Biochemist: The target is a ribonuclease P protein component from Alphaproteobacteria: MTRLTRRSEYLAANGGKRAPMPGFVLLVRAREDADPTMRIGITVSKKVGNAVARNRVKRRFRALAREVLPAAGIAGADHVLIGRTSAIERPYESLKTELVKALRKVTR

The starting antibody Fv, numbered sequentially along each chain, is: VH: QVQLVETGGGLVQPGGSLRLSCEASEISIGYLLMTWVRQAPGKGLEWVSLIDRDGNIYLSDSLKGRFTVSRDNSKNTMNLEMNSLRAGDTAVYYCARGDPGLLLGMDVWGQGTTVTVSS VL: AIQLTQSPSSLSASVGDRVTITCQATHDSPYGLNWYQQKPGKAPKLLIYDASTLQTGVPSRFSGSGFGTTFTFTISSLQPEDIATYFCHQFPNNREIFGPGTKVEIK

Here is the predicted structure of the unmutated complex.
Amino acid sequence: MTRLTRRSEYLAANGGKRAPMPGFVLLVRAREDADPTMRIGITVSKKVGNAVARNRVKRRFRALAREVLPAAGIAGADHVLIGRTSAIERPYESLKTELVKALRKVTR
Amino acid sequence: QVQLVETGGGLVQPGGSLRLSCEASEISIGYLLMTWVRQAPGKGLEWVSLIDRDGNIYLSDSLKGRFTVSRDNSKNTMNLEMNSLRAGDTAVYYCARGDPGLLLGMDVWGQGTTVTVSS
Amino acid sequence: AIQLTQSPSSLSASVGDRVTITCQATHDSPYGLNWYQQKPGKAPKLLIYDASTLQTGVPSRFSGSGFGTTFTFTISSLQPEDIATYFCHQFPNNREIFGPGTKVEIK
Repeated sequence: MTRLTRRSEYLAANGGKRAPMPGFVLLVRAREDADPTMRIGITVSKKVGNAVARNRVKRRFRALAREVLPAAGIAGADHVLIGRTSAIERPYESLKTELVKALRKVTR
Repeated sequence: QVQLVETGGGLVQPGGSLRLSCEASEISIGYLLMTWVRQAPGKGLEWVSLIDRDGNIYLSDSLKGRFTVSRDNSKNTMNLEMNSLRAGDTAVYYCARGDPGLLLGMDVWGQGTTVTVSS
Repeated sequence: AIQLTQSPSSLSASVGDRVTITCQATHDSPYGLNWYQQKPGKAPKLLIYDASTLQTGVPSRFSGSGFGTTFTFTISSLQPEDIATYFCHQFPNNREIFGPGTKVEIK
């Protein structure tokens, strides 16, 4: 699993499947490039809070993705987590359960 | 539809070795979360090992040091190397995949391959 | 240690009877709990995932319920083809855990 590094990759994910959750919105875009590698991108807007709050949310989402995506992620897809304000205080175990459910929703 | 076929089972003496293979069809094995599960005669299901989508390998604690698992993308197989075999390793060995859409429920299983450890 | 238990270990019932099997888990799992049917000489077959969702093609006489650590599996009207062993299953953080199984027989 690797990270998205280009803005165009983040924007392309908006054309994929979407699963809103209390702490985040999950976007998943199948690349159809015959590469099973999963990629992860994390976006946290200024509406979520100050730089300290946003960086905390980003660190929590990186840990969450590393724990969940190797087992339940979508092979050959780009995954984007869009942080919401509630993610600042939301228990980690709640975020984990929600990511698992979001991944199910995007597999149809 | 994804299909899984196990091969490599047979008779082996205690202390011997076997290599099992699980070949996937219709999709590259790198797309799958793959699991080995065994069942001794008249017994329940016992987890042996898995390989996740990143290629991380997990093995049952009781089998560490004797069994290893690998993935060969060129042959589209998951392999189980079994060493220092004991009578208690006699079982049918299944491979299966976990499906994220089924919360990692195992919806595809192979037919199984039988390993018999006997003098 | 994460563990599943099942009760009863075996049961014998008549065609048309309601059958209930219980699974107890030591821990909740974000991946829920699954049920498999295994007929003699065959690989297990997924019947139910996430406690209560029937897999495609599974007859409606099968059902599941529960949350957290206590789960039930029910056959509303036992049929001869339902002779099998039934297993509960969890995926707790990169391992598969199975219950010991419940054998179901026809009287």

Structural biologist: All the structures and outcomes here come from computational prediction, not measurement.

Biochemist: In the first trial, what's the effect on binding of changing light-chain Asn94 to Ile?

Structural biologist: Negative, by prediction, so the start remains the running best. In CDR-L3, Asn grazes target Ala71, and Ile also brushes Glu67. Such faint contacts don't explain the decline.

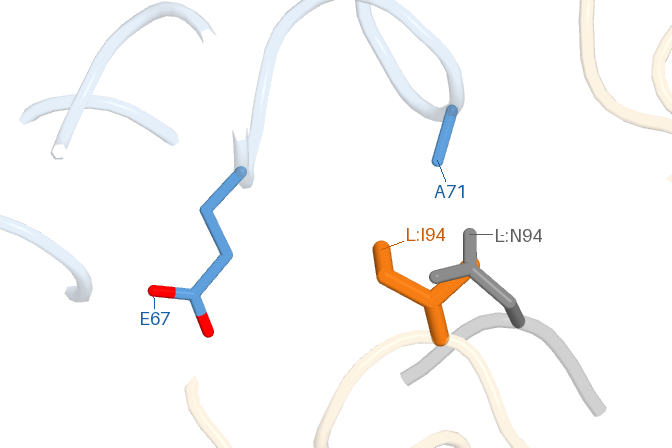
Light-chain Asn94 to Ile near target Glu67 and Ala71, with the old side chain gray, the new one orange and target residues blue. Each close-up shows one of several predicted models, with close polar atoms joined by dashes; the text follows the consensus of the predictions, so the two can differ.

Biochemist: Is binding lost with heavy-chain Leu104 to Trp?

Structural biologist: Yes, predicted binding declines sharply. This CDR-H3 leucine rests against target Ala71, whereas the Trp variant has no reliable placement. The indole may be too bulky here.

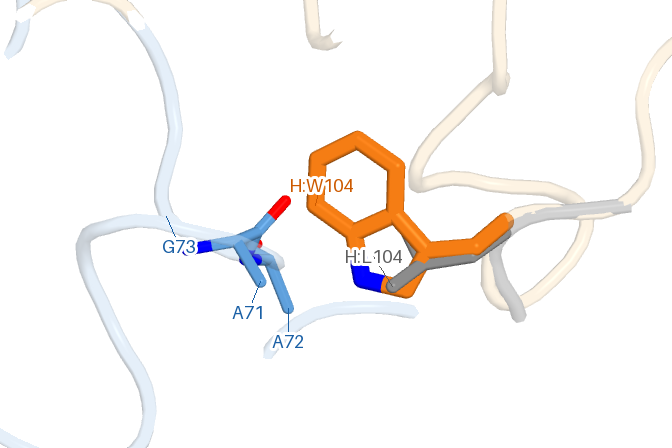
Heavy-chain Leu104 to Trp, laid onto the earlier pose, near target Ala71, Ala72 and Gly73.

Biochemist: Would you expect heavy-chain Arg53 to Met to destabilise the complex?

Structural biologist: Yes, it's likely destabilised severely. From CDR-H2, Arg lies against target Met38, makes a backbone-to-backbone hydrogen bond with Pro70, and bonds to the backbone of Ala71 and Gly73. Met yields no trustworthy pose, so the cause is unclear.

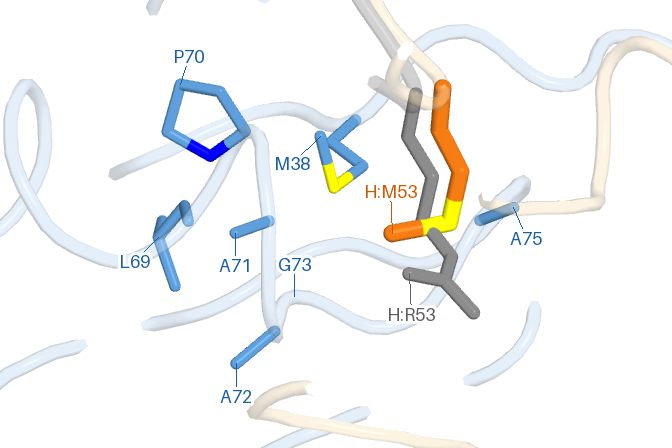
Heavy-chain Arg53 to Met, laid onto the earlier pose, near target Met38, Pro70, Ala71 and Gly73.

Biochemist: What's the effect of light-chain Leu33 to Ala?

Structural biologist: Negative in the prediction. Neither residue steadily touches the target, although light-chain Pro30 gains contact with target Val100 and a hydrogen bond to Arg104. Removing Leu may loosen the support beneath CDR-L1.

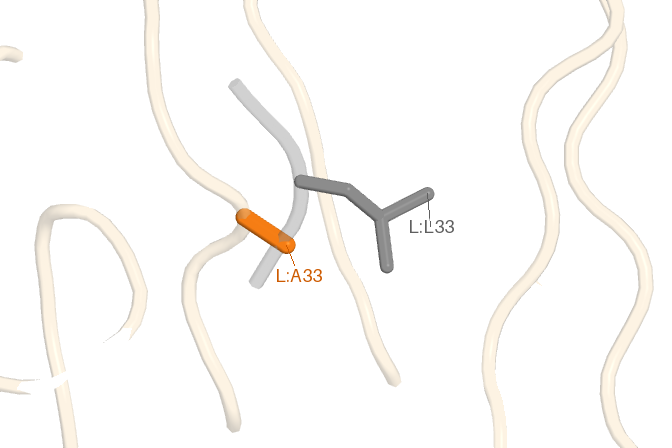
Light-chain Leu33 to Ala, with no target residue close enough to draw.

Biochemist: Is binding lost with heavy-chain Gly30 to Tyr, Asp52 to His and Pro100 to His together?

Structural biologist: Yes, modelled binding falls steeply. Tyr30 presses on target Pro36, which Gly only skims. His52 adds Ala71 to Asp's Pro70 contact, and His100 trades Ala72 for Ile74 and Thr107. Meanwhile, heavy-chain Arg53 loses target Met38, and heavy-chain Asp54 loses its packing and hydrogen bond with Met1. The added bulk may displace CDR-H2, but no single change can be blamed.

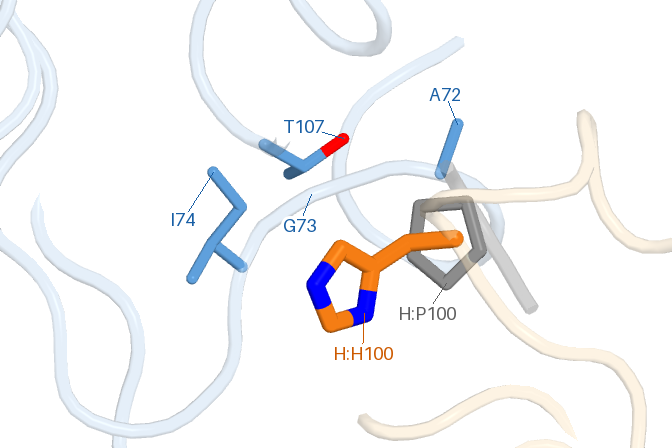
Heavy-chain Pro100 to His near target Ala72, Gly73, Ile74 and Thr107.

Biochemist: Would heavy-chain Tyr31 to Thr and Arg53 to Ser, with light-chain Pro30 to Val, destabilise the complex?

Structural biologist: Yes, likely by a wide margin, and no dependable pose emerges. Originally Tyr31 covers target Pro36 and Ala75, Arg53 grips the Pro70 region, and Pro30 meets Lys96 and Thr97. Disturbing all these sites together may remove too much support.

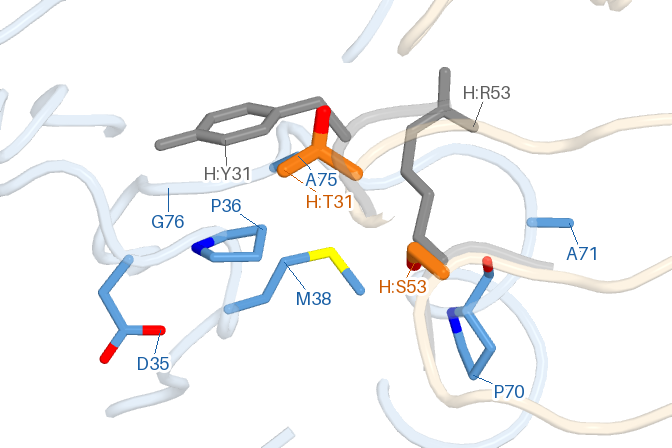
Heavy-chain Arg53 to Ser and Tyr31 to Thr, laid onto the earlier pose, near target Pro36, Met38, Pro70 and Ala75.

Biochemist: What's the effect of heavy-chain Ser28 to Thr, Arg53 to Leu and Asp99 to Trp?

Structural biologist: Positive, as predicted, and this becomes the running best. Leu53 gives up Arg's hydrogen bonds to target Ala71 and Gly73, but keeps the backbone bond with Pro70 and nestles against Met38, Pro70 and Gly73. Trp99 brushes Thr107, where Asp has no steady contact, and position 28 has none either way. Leu's branched shape may suit this nonpolar patch better than Met's, though its contribution isn't isolated.

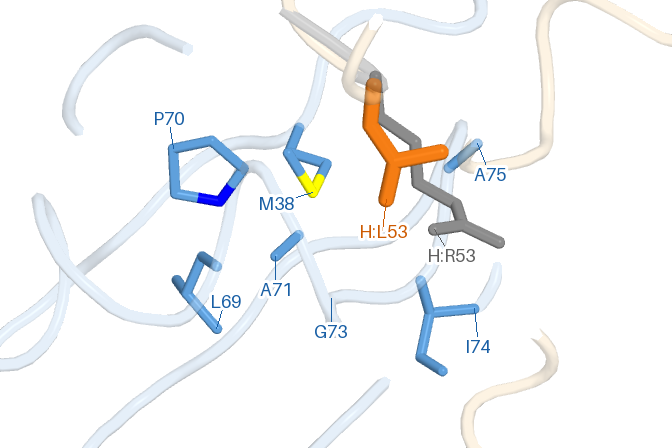
Heavy-chain Arg53 to Leu near target Met38, Pro70 and Gly73.

Biochemist: Is binding lost with light-chain Tyr31 to His?

Structural biologist: Yes, predicted binding drops heavily. This CDR-L1 tyrosine lies on target Ala72 and Val100, while the His variant can't be placed with confidence. A smaller, more polar ring probably suits that hydrophobic surface poorly.

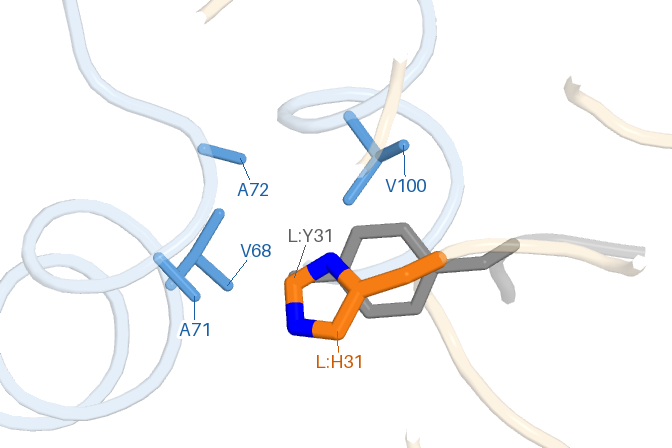
Light-chain Tyr31 to His near target Val68, Ala71, Ala72 and Val100.

Biochemist: Would putting Met at heavy-chain Tyr31, heavy-chain Leu33 and light-chain Tyr31 destabilise the complex?

Structural biologist: Yes, likely a great deal, leaving no credible pose. The originals cover target Pro36 and Ala75, Ala71, and Ala72 and Val100, respectively. Flexible Met may be a poor substitute for their shapes, though the effects can't be separated.

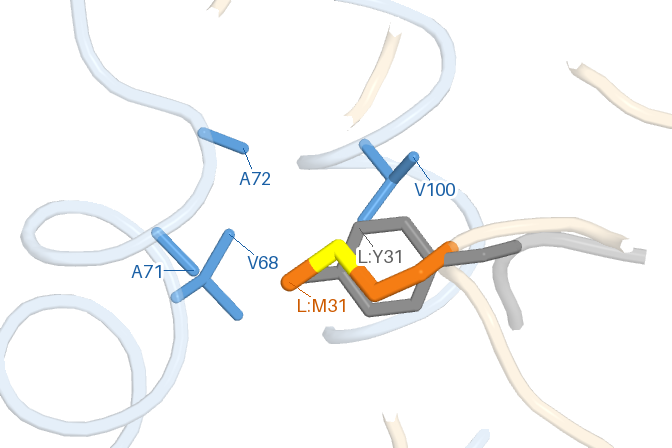
Light-chain Tyr31 to Met near target Val68, Ala71, Ala72 and Val100.

Biochemist: What's the effect of heavy-chain Asp52 to Glu?

Structural biologist: Strongly negative in the model. Glu keeps Asp's contact with target Pro70 and reaches Ala71, but heavy-chain Leu53 comes off Gly73. The charge is unchanged, so the extra length probably crowds this part of CDR-H2.

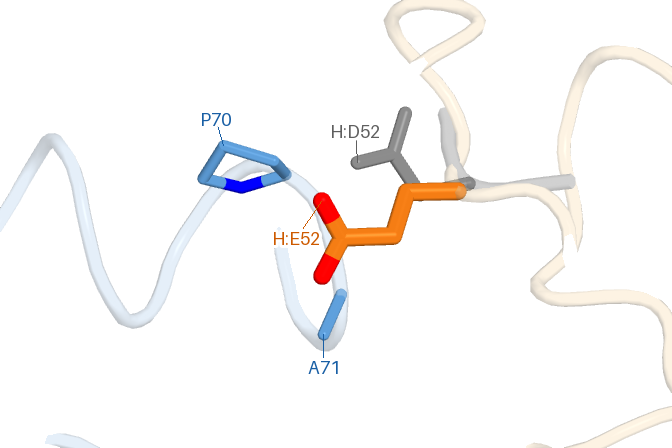
Heavy-chain Asp52 to Glu near target Pro70 and Ala71.

Biochemist: Is binding lost with heavy-chain Leu103 to Met, plus light-chain Pro30 to Ala and Tyr31 to Phe?

Structural biologist: No, predicted binding is roughly preserved, and the running best stands. Met103 keeps Leu's contacts with target Val100 and Arg104. Ala30 retains Lys96 but loses Thr97. Phe31 still covers Ala72 and Val100, suggesting that the ring matters more than the hydroxyl.

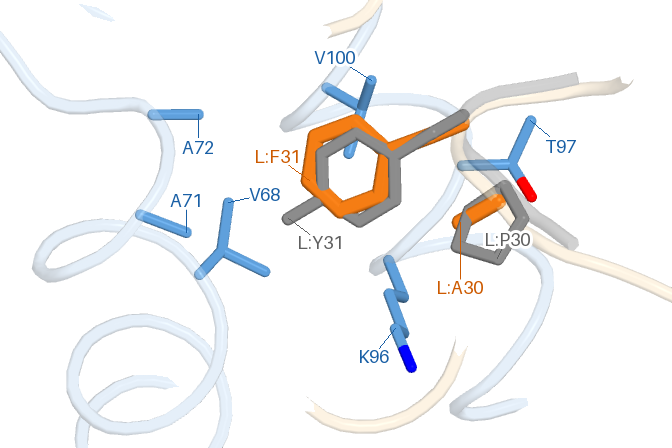
Light-chain Tyr31 to Phe and Pro30 to Ala near target Ala72, Lys96, Thr97 and Val100.

Biochemist: Would heavy-chain Asp52 to Glu and Leu103 to Asn, with light-chain Asn94 to Gly, destabilise the complex?

Structural biologist: Yes, likely greatly, with no convincing pose. Beforehand, Asp52 meets target Pro70, Leu103 meets Val100 and Arg104, and Asn94 skims Ala71. Polar Asn may suit Val100 poorly, but Glu52 alone is already very unfavorable.

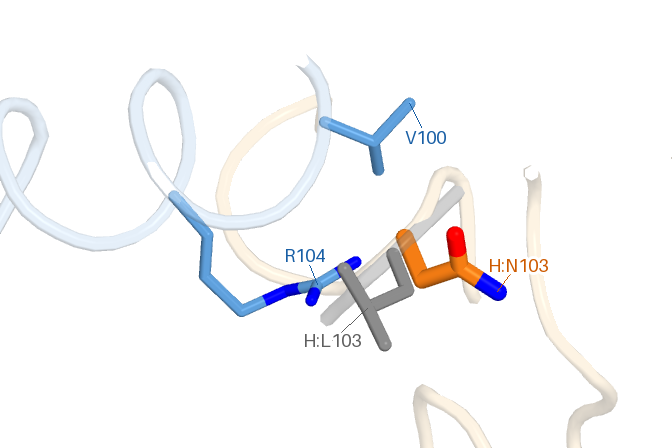
Heavy-chain Leu103 to Asn near target Val100 and Arg104.

Biochemist: What's the effect of heavy-chain Asn56 to Lys?

Structural biologist: Positive by prediction, so it joins the running best. In CDR-H2, Asn grazes target Pro70, while Lys has no lasting target contact. The contacts don't account for the gain.

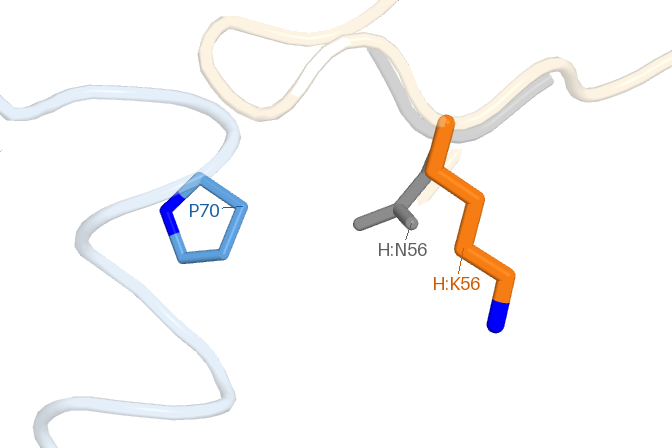
Heavy-chain Asn56 to Lys near target Pro70.

Biochemist: Is binding lost with heavy-chain Leu53 to His and Gly101 to Arg, plus light-chain Asn93 to Leu?

Structural biologist: Yes, computed binding plunges, and the pose becomes uncertain. Leu53 fits against target Met38, Pro70 and Gly73, Gly101 skims Arg104 and Thr107, and Asn93 brushes Glu67 and Lys96. His may fit poorly, or the new Arg may repel target Arg104, but neither change is tested alone.

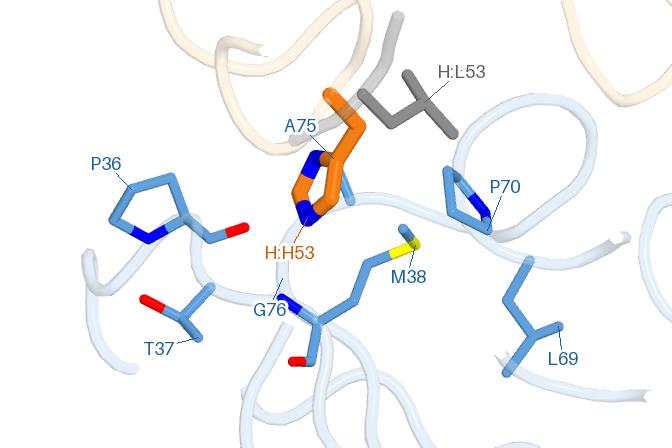
Heavy-chain Leu53 to His near target Pro36, Met38, Pro70 and Ala75.

Biochemist: Would you expect light-chain Pro30 to Tyr to destabilise the complex?

Structural biologist: Yes, it's likely destabilised. Pro touches target Lys96, whereas Tyr meets Thr97 and Lys101 and forms a backbone hydrogen bond with Arg104. Heavy-chain Leu53, Trp99 and Pro100 gain contacts with target Ala75, but heavy-chain Tyr31 loses it. Leu53 also loses Gly73, and light-chain Tyr31 loses Ala72. The large ring seems to shift the whole fit.

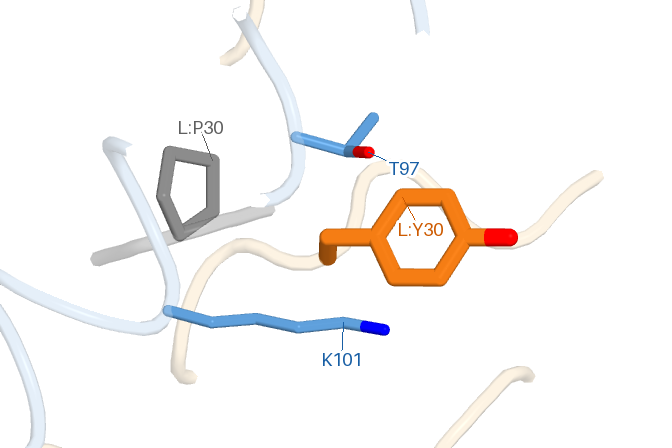
Light-chain Pro30 to Tyr, with the old binder laid onto the new pose, near target Thr97 and Lys101.

Biochemist: What's the effect of light-chain Pro92 to Tyr?

Structural biologist: Positive in the prediction, giving a new running best. Neither residue steadily contacts the target. Replacing a rigid proline might let CDR-L3 settle differently, but that is conjecture.

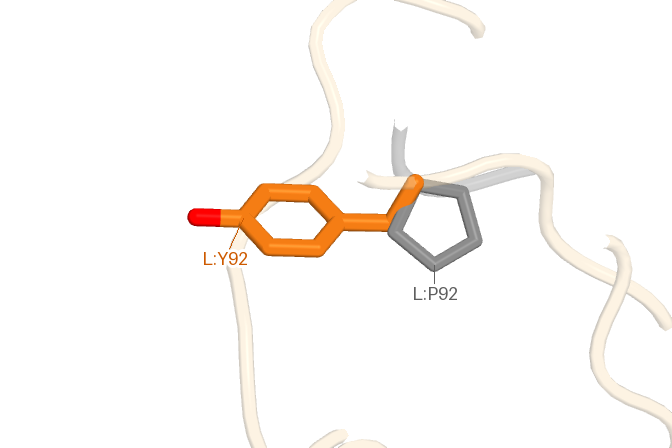
Light-chain Pro92 to Tyr, with no target residue close enough to draw.

Biochemist: Which design is best overall?

Structural biologist: That last one, carrying heavy-chain Thr28, Leu53, Lys56 and Trp99 and light-chain Tyr92. It has a confidently modelled interface and is predicted to bind far better than the start: VH: QVQLVETGGGLVQPGGSLRLSCEASEITIGYLLMTWVRQAPGKGLEWVSLIDLDGKIYLSDSLKGRFTVSRDNSKNTMNLEMNSLRAGDTAVYYCARGWPGLLLGMDVWGQGTTVTVSS VL: AIQLTQSPSSLSASVGDRVTITCQATHDSPYGLNWYQQKPGKAPKLLIYDASTLQTGVPSRFSGSGFGTTFTFTISSLQPEDIATYFCHQFYNNREIFGPGTKVEIK

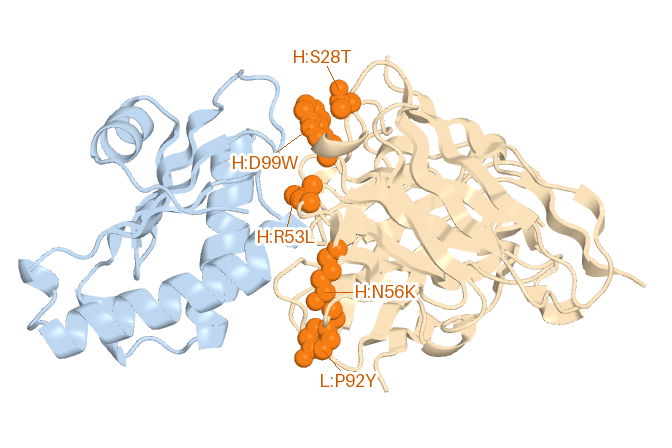
The final complex, with the target pale blue, the binder pale orange and side chains that differ from the start as orange spheres.

Biochemist: So what does this target want from a binder?

Structural biologist: The predictions favor close, largely nonpolar packing around target Pro70, Ala71 and Ala72. Heavy-chain Leu33 and light-chain Phe91 cover Ala71, which shares a backbone hydrogen bond with heavy-chain Leu102. In CDR-H2, they favor short Asp52 against target Pro70, Leu53 against Met38, Pro70 and Gly73, and Asp54 bonding to Met1's backbone. Heavy-chain Tyr31 covers target Pro36 and Ala75, and heavy-chain Pro100 meets Ile74 and Thr107.

Along the target helix bearing Val100 and Arg104, they favor Tyr or Phe at light-chain 31, a compact residue at light-chain 30, and Leu or Met at heavy-chain 103. Light-chain Asp50 supplies a salt bridge to Arg104.

They disfavor lengthening heavy-chain Asp52, Met at heavy-chain 53, Trp at heavy-chain 104, His at light-chain 31, Ile at light-chain 94 and trimming light-chain Leu33. Extra contacts can accompany a poorer prediction, while heavy-chain Lys56 and light-chain Tyr92 are favored without steadily touching the target.